The starting design was an 82-residue minibinder that lay against its target, a cupin domain-containing protein from Actinomycetota, mainly through one strand and two helices.

Target sequence: MLTFAGLTLVVHADAAATGGVFSVIEELPPLSDTPLHVHQHEDEYFHAVEGEHVIRIGDREHRLAPGESVVAPRGTPHAQRRVVPGEGRILLVVAPAGLEGFFRRLADAEARGCLDDEARRAASAAYGITWLPDTDVEIEIGNHHRVEDELTDTPHRGPRPARPLL

Starting binder: MKFGRYKIRIRISDWDGRLLKALEEIAGRPFTEEDRERYRRRRFEARLALAAEYRRTGGRPSVEAIKRILKKHLEELIEELE

In silico complex, binder last:
């Protein structure tokens, strides 16, 4: 069992067990959402064990009820969220094996008091994981300007600049 | 309809739904399923371009590069919707 950053994971099968062919990793409650990212090296199969999950893969979202599954191919941006925050259990199968090493490295760093942003970036690079942090930028569309909070004719609300989100 | 010109503040996550709704309201017409598919494809392409830039820079892209990528893909989307 591995723990870091409030996550609990069980590695059911690793590279040694499968001859490097695949790994099986389970995420246990309480679950965090996983931000948008790309795996360079692994295809990732998601299987909902408990709760409902939304897995965004490429240009689509997939809502998984218990027993349902979807594949995020390598090179495809994907993200996870829980329909009910913090709840659920999801099984990951990754092919080829190796992603468990990323989690083990982060767990070791946390146990030593060394899990900082640089450690996370170095581990991500070593295991071919690219994160797309949700970055707030101001851009100009066209050349005759309006200051435009009204991308949001809907009951928008979130105040634009300080909003966490969607 | 022509979308006009905007100075906007956006996040990568706004492409999950808020941006589509805002564009539909600015356009003043119902978007078809084809328009929504165009939106989703452009979202995916923008995210691929951002991922490539994040990887190229070791997770440290400049704000200017992020702006350029988002602006390009949003402008191309608007052109396709017009």
């Amino acid at each position: 069992m591995l723990t870091f950053a409030g996550l609990t994971l069980v590695v059911h099968a690793d590279a040694a067990a499968t001859g490097g062919v695949f790994s099986v990793i389970e995420e246990l409650p309480p679950l965090s959402d996983t931000p948008l990212h790309v795996h360079q090296h692994e295809d990732e199969y998601f299987h909902a064990v408990e709760g409902e999950h939304v897995i965004r893969i490429g240009d689509r979202e997939h809502r998984l009820a218990p027993g349902e599954s979807v594949v995020a191919p390598r090179g495809t941006p994907h993200a996870q969220r829980r329909v009910v925050p913090g709840e659920g259990r999801i099984l990951l199968v990754v092919a080829p094996a190796g992603l468990e090493g990323f989690f083990r490295r982060l767990a070791d760093a946390e146990a030593r008091g060394c899990l900082d942003d640089e450690a996370r970036r170095a581990a991500s690079a070593a295991y071919g994981i690219t994160w797309l942090p949700d970055t707030d930028v101001e851009i100009e569309i066209g050349n005759h300007h309006r200051v435009e909070d009204e991308l949001t004719d809907t009951p928008h609300r979130g105040p634009r600049p300080a909003r966490p989100l969607l | 309809m022509k979308f006009g010109r905007y100075k906007i503040r956006i996040r990568i996550s706004d492409w999950d739904g808020r941006l589509l709704k805002a564009l539909e309201e600015i356009a003043g017409r119902p978007f078809t399923e084809e328009d929504r598919e165009r939106y989703r494809r452009r979202r995916f392409e923008a995210r691929l371009a951002l991922a490539a830039e994040y990887r190229r820079t070791g997770g440290r892209p400049s704000v200017e590069a992020i702006k350029r990528i988002l602006k390009k893909h949003l402008e191309e989307l608007i052109e396709e919707l017009e």

The binder's strand paired with a target strand, with Tyr6, Ile8 and Ile10 making backbone hydrogen bonds to target Ile141, Ile139 and Val137. Its third helix covered the side chains of those same target residues. Its second helix, from Phe44 to Tyr54, rested on a patch around target Pro77 and Leu132.

All structures and effects on binding described here were computed, so they are plausible estimates rather than measurements. Each variant was made from the best design so far, the parent sequence, and its swaps were carried forward only if it outperformed that parent.

## Variant 1: R9K + I12F

Arg9, on the binder's strand, lay against target Asp136, while Ile12 in the following loop grazed target Pro133 and Thr135. The mutant was classified as reducing predicted affinity. It could not be placed reliably on the target, and the effects of the two swaps could not be separated.

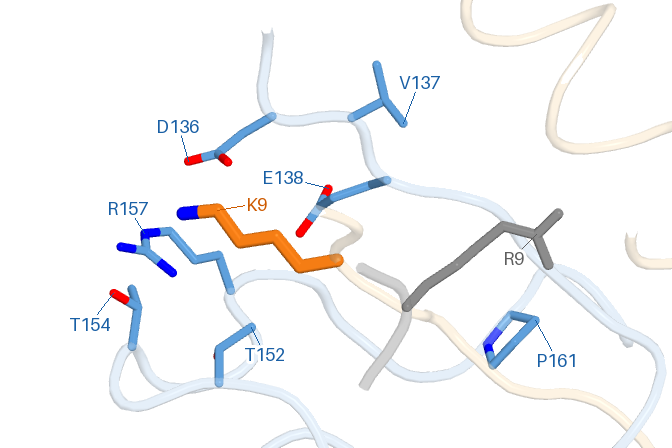
R9K near target Asp136, Val137 and Glu138, with the old side chain in gray, the new one in orange and target residues in blue. Only one of the repeated predictions is pictured each time, with dashes for its possible hydrogen bonds; the text goes by what most predictions agree on, which may be fewer bonds.

## Variant 2: R29Y

Arg29 sat in a binder loop and had no lasting contact with the target. On the matter of R29Y, predicted binding suffered. No dependable arrangement of the complex emerged, and the contacts did not explain why.

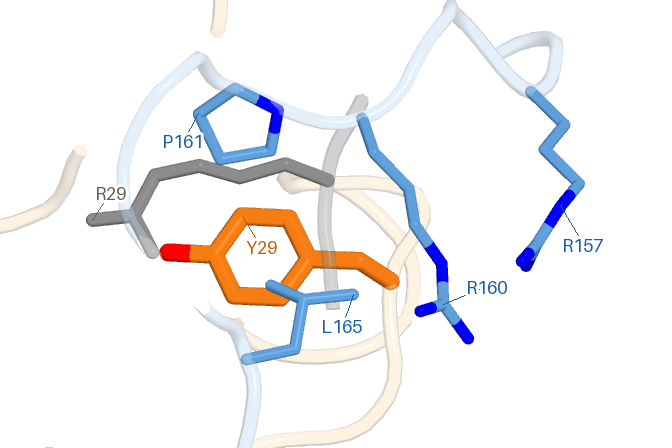
R29Y, shown with target Arg157, Arg160, Pro161 and Leu165.

## Variant 3: I10Q + S13Y

Binder Ile10 paired with target Val137 and leaned on target Ile139, while loop residue Ser13 hydrogen-bonded to target Asp134. The computed annotation for this pair was strongly affinity-reducing. The binder's position became uncertain. A polar glutamine may have suited the nonpolar strand face poorly, or tyrosine may have been too large to replace serine.

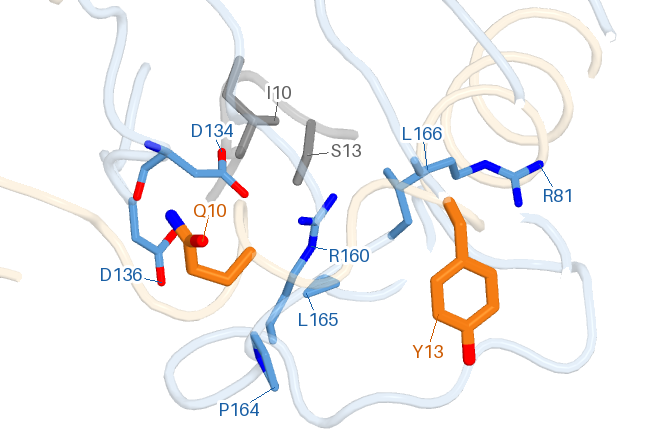
I10Q + S13Y overlaid on the parent's pose, with target Asp134 and Asp136 among the residues drawn.

## Variant 4: S13V + A51T

Binder Ser13 bonded to target Asp134, and Ala51 on the second helix touched target Leu132. The prediction classed this mutant as affinity-reducing. It had no well-defined placement. Valine lacks serine's hydroxyl and threonine is a poor helix former, so either swap could have contributed.

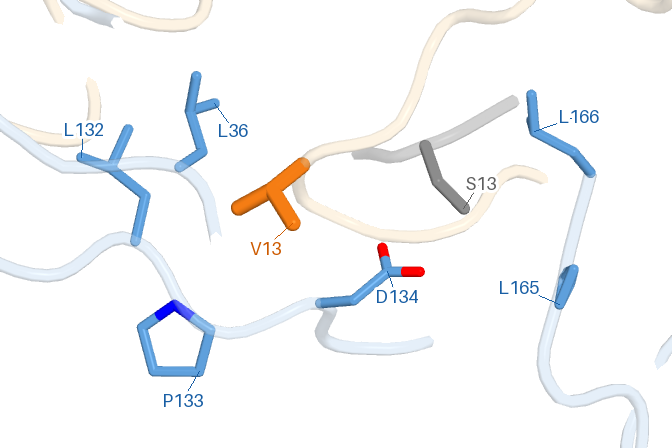
S13V superimposed on the parent's pose, near target Leu132, Pro133 and Asp134.

## Variant 5: A51L

Binder Ala51 offered only a methyl group to target Leu132. With A51L, predicted binding improved greatly, and this variant became the parent sequence.

Leu51 reached target Pro77 and Thr130 as well as Leu132, probably filling nonpolar space that alanine had left open. The binder also shifted, bringing its Leu50 against target Leu132 and its Gly4 into a backbone hydrogen bond with target Asn143. A single swap could thus alter contacts well beyond its own site.

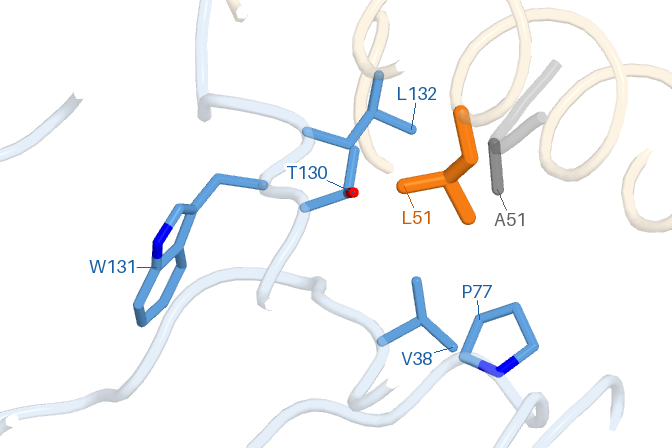
A51L among target Pro77, Thr130 and Leu132.

## Variant 6: K71F

Lys71, on the binder's third helix, hydrogen-bonded to the backbone of target Glu140. K71F was annotated as sharply lowering predicted affinity. The complex could not be modelled with confidence. Phenylalanine's side chain cannot donate that bond, which may have helped hold the helix against the target strand.

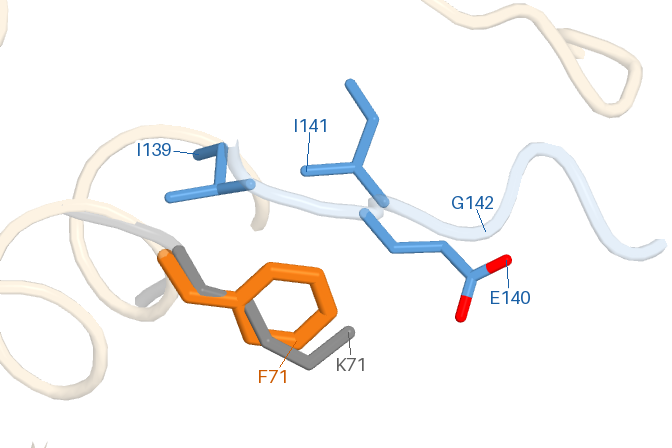
K71F laid onto the parent's pose beside target Ile139, Glu140 and Ile141.

## Variant 7: L48Y

Leu48, on the binder's second helix, rested on target Pro77. This mutant's predicted classification was strongly affinity-reducing. No reliable placement was found, perhaps because the larger, rigid tyrosine ring did not fit where leucine had.

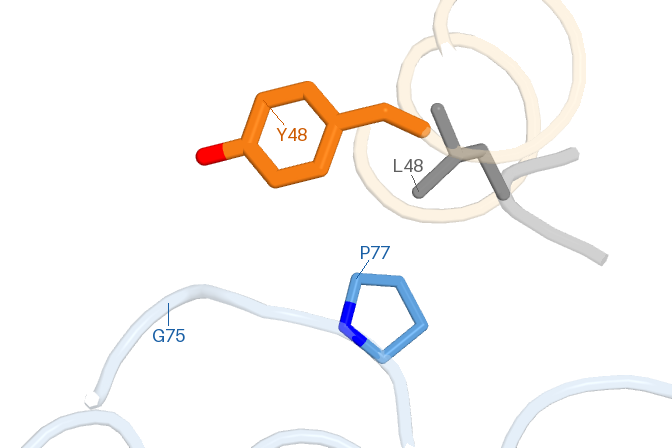
L48Y beside target Gly75 and Pro77.

## Variant 8: L51K

Binder Leu51 occupied the patch formed by target Pro77, Thr130 and Leu132. As for L51K, modelled binding suffered badly. The binder no longer had a clear seat on the target. Lysine is long enough to reach the patch, but burying its charge is costly, which suggested that leucine's advantage over alanine depended on nonpolar character as well as size.

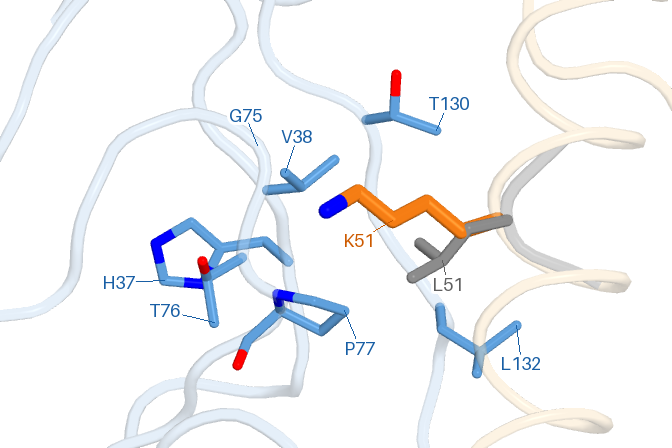
L51K overlaid on the parent's pose among target Pro77, Thr130 and Leu132.

## Variant 9: P30E + R47Q

Binder loop residue Pro30 made no persistent target contact. Arg47, on the second helix, touched target Leu36 and bonded to the backbone of target Gly58, with target Arg56 nearby. The computed annotation was affinity-enhancing, and both swaps entered the parent sequence.

In a shifted pose, Gln47 lay against target Leu36 and Leu132 and hydrogen-bonded to target Arg56, while Glu30 remained without a steady partner. Relief of repulsion between the two arginines was a plausible reason, although neither swap was tested alone.

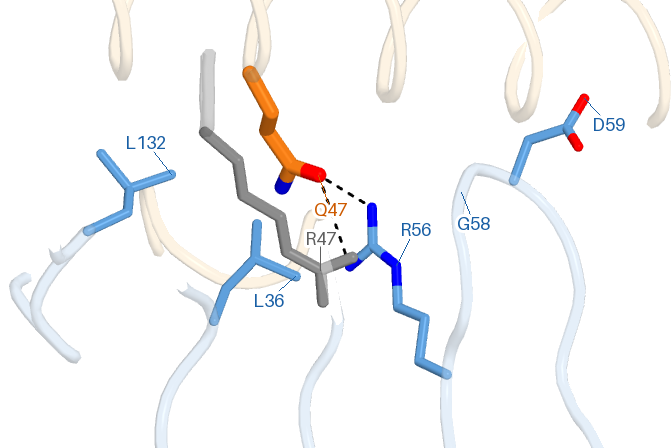
R47Q with target Leu36, Arg56, Gly58 and Leu132.

## Variant 10: I12T

Binder Ile12 now nestled against target Leu132, Pro133, Thr135 and Val137, sharing a backbone hydrogen bond with Thr135. The mutant was classed as lowering expected affinity. Thr12 kept that bond and added others to the backbone of target Pro133 and Thr135, but lost touch with Leu132 and Val137. The new polar bonds apparently did not repay the lost nonpolar packing.

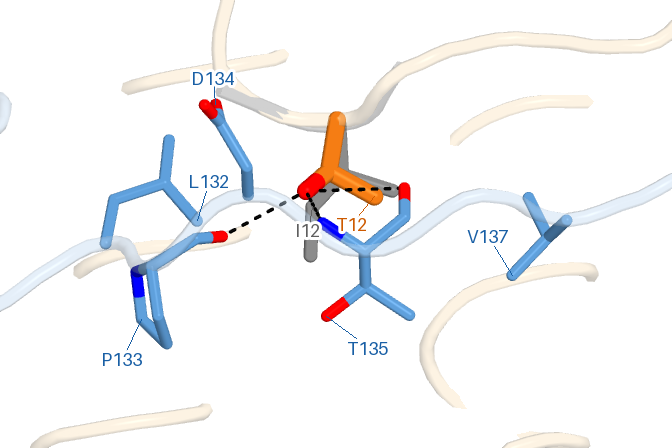
I12T beside target Leu132, Pro133, Thr135 and Val137.

## Variant 11: Y6R + E25I

Binder Tyr6 paired through its backbone with target Ile141, while Glu25 on the first helix had no regular target partner. For Y6R + E25I, predicted binding suffered greatly. The binding arrangement was unresolved. The contacts offered no clear cause, since arginine could in principle make the same backbone bond.

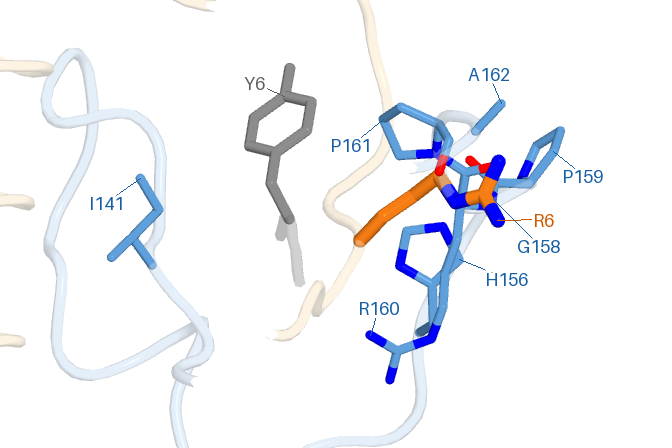
Y6R superimposed on the parent's pose, with target Ile141, Pro159 and Arg160.

## Variant 12: I10V

On the binder's strand, Ile10 paired with target Val137 and pressed its side chain against target Ile139. I10V was annotated as enhancing predicted affinity and joined the parent sequence.

Val10 kept the backbone pairing but no longer reached target Ile139, which binder Ile8 now contacted. Binder Arg18 also gained a salt bridge to target Asp136. Valine retains the branched shape that favors strands, and its smaller size may have let its neighbors settle more closely.

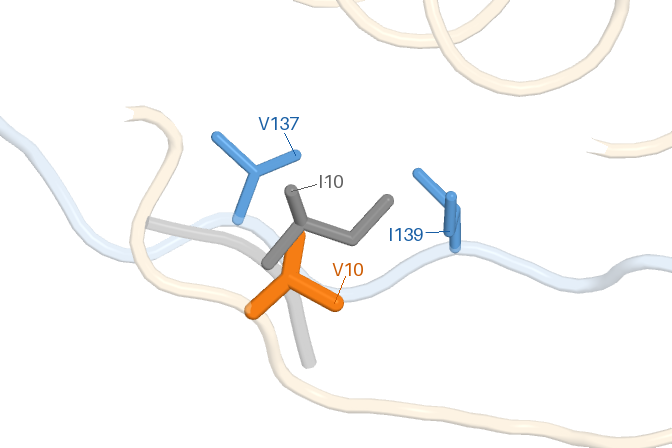
I10V next to target Val137 and Ile139.

## Variant 13: I8L

Binder Ile8 paired with target Ile139 and fitted against both that residue and target Ile141. The prediction classified this mutant as strongly affinity-reducing.

Leu8 kept the pairing and the Ile141 contact but lost its packing against Ile139. The binder shifted, and its Lys2 and Gly4 lost their hydrogen bonds to target Asn143. Leucine and isoleucine are the same size, so the position of the branch probably mattered.

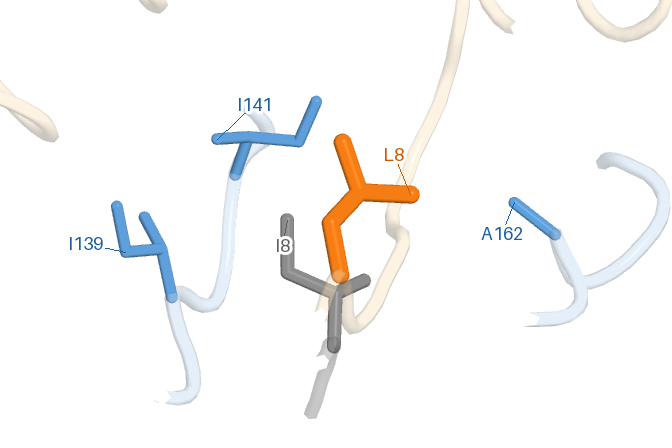
I8L with target Ile139, Ile141 and Ala162.

## Variant 14: W15M + F44T

Binder loop residue Trp15 had no stable target contact, whereas Phe44 on the second helix covered target Gly58, Asp59 and Pro77. On the matter of this pair, computed binding suffered. Met15 likewise found no partner, and Thr44 bonded to the backbone of target Gly58 and Asp59 but did not reach Pro77. Losing the ring's broad surface was a likely cause, though W15M could not be excluded.

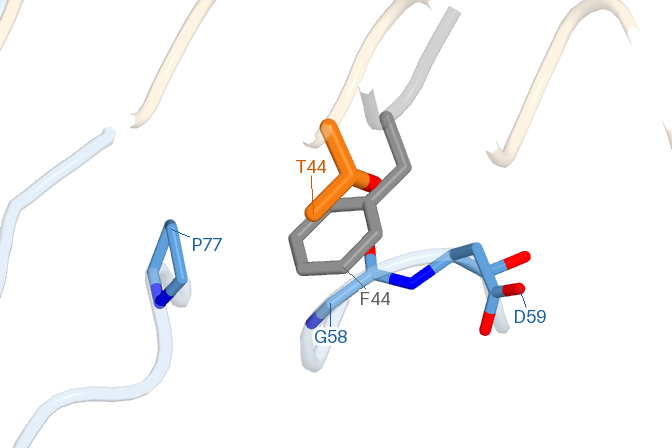
F44T beside target Gly58, Asp59 and Pro77.

## Variant 15: I12T

This swap recurred in the parent sequence carrying Val10, where binder Ile12 touched target Leu132 and Val137 and paired with target Thr135. Its predicted annotation was strongly affinity-reducing. This time the binder could not be positioned reliably. With position 10 already smaller, nonpolar packing at position 12 may have become harder to spare.

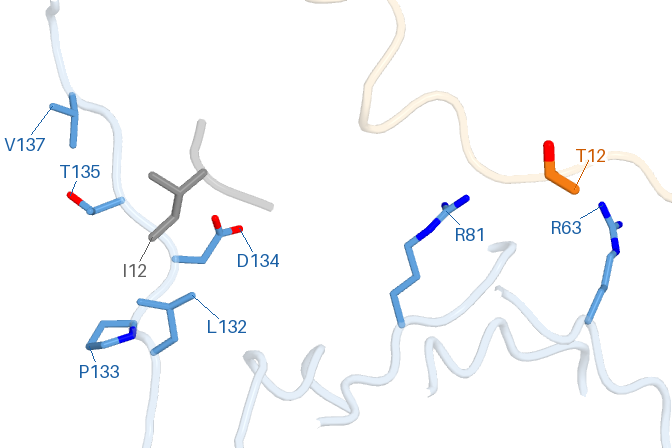
I12T laid onto the parent's pose near target Leu132, Thr135 and Val137.

## Variant 16: R55K

Arg55, on the binder's second helix, only brushed target Gln40 and Thr130. The mutant was classified as greatly reducing modelled affinity. Lys55 brushed the same residues, but the binder moved: its Lys2 lost the bond to target Asn143, its Ile8 lost packing against target Ile139, and its Arg40 approached the like-charged target Arg60. The local contacts did not explain so large an effect.

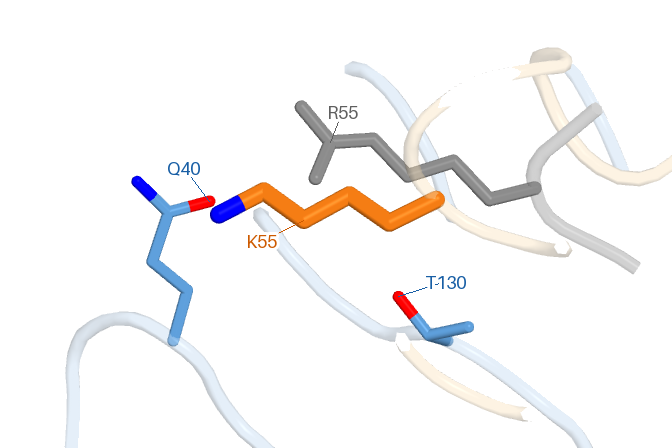
R55K near target Gln40 and Thr130.

## Variant 17: M1W

Met1, at the binder's tip, made glancing contact with target Asn143. With M1W, predicted binding was essentially unaffected, and the parent sequence was retained. Trp1 made similarly light contact, although the pose shifted and binder Arg9 gained a salt bridge to target Asp136. The terminus was probably too exposed for extra bulk to matter.

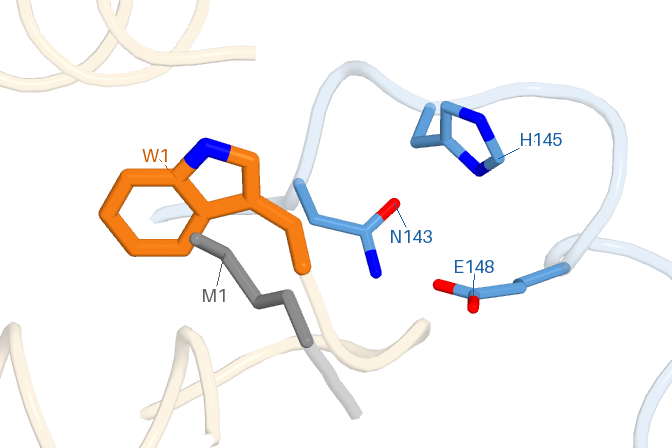
M1W with target Asn143, His145 and Glu148.

## Variant 18: I12T + E25R

Binder Ile12 lay against target Leu132 and Val137, while Glu25 on the first helix had no consistent target contact. The computed annotation for the pair was affinity-reducing. Thr12 again traded nonpolar packing for bonds to the backbone of target Pro133 and Thr135, and Arg25 reached target Leu165. The loss was smaller than with I12T alone in the same parent, so E25R may have partly compensated.

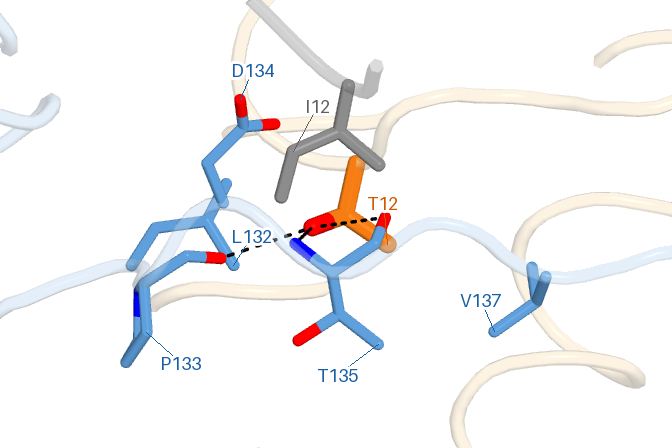
I12T among target Leu132, Pro133, Thr135 and Val137.

## The best design and its lessons

The best design was variant 12, which carried I10V + P30E + R47Q + A51L. Its interface was modelled with confidence, and its predicted binding was far better than that of the starting design.

Final binder: MKFGRYKIRVRISDWDGRLLKALEEIAGREFTEEDRERYRRRRFEAQLALLAEYRRTGGRPSVEAIKRILKKHLEELIEELE

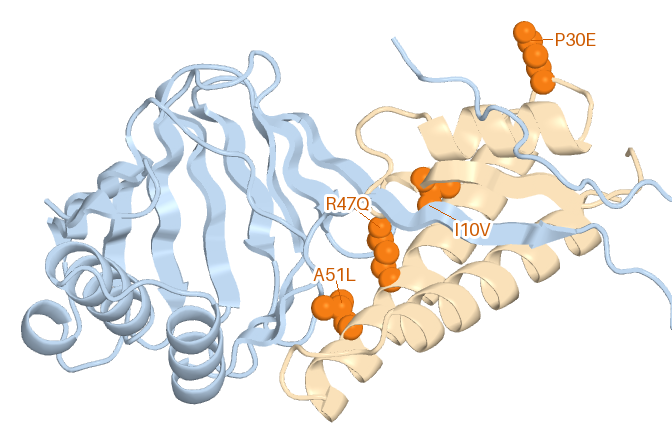
The final complex, with the target in pale blue, the binder in pale orange and the side chains that differ from the start as orange spheres.

The predictions favored a binder strand paired along target Val137 to Ile141, with nonpolar side chains that branch close to the backbone: isoleucine at position 8, valine at 10 and isoleucine at 12 in the adjoining loop. Polar contacts bordered this pairing, notably from binder Lys71 to the backbone of target Glu140.

On the second helix, they favored leucines at 48 and 51 against the patch around target Pro77 and Leu132. Phenylalanine at 44 and a neutral glutamine at 47, near target Arg56, also appeared suitable, though that evidence came from paired swaps.

The predictions disfavored a positive charge at binder position 51, the aromatic replacements tried at 48 and 71, and trading nonpolar packing for hydrogen bonds at 12. They also went strongly against leucine at 8 and lysine at 55, so even chemically similar side chains were not safely interchangeable against this target.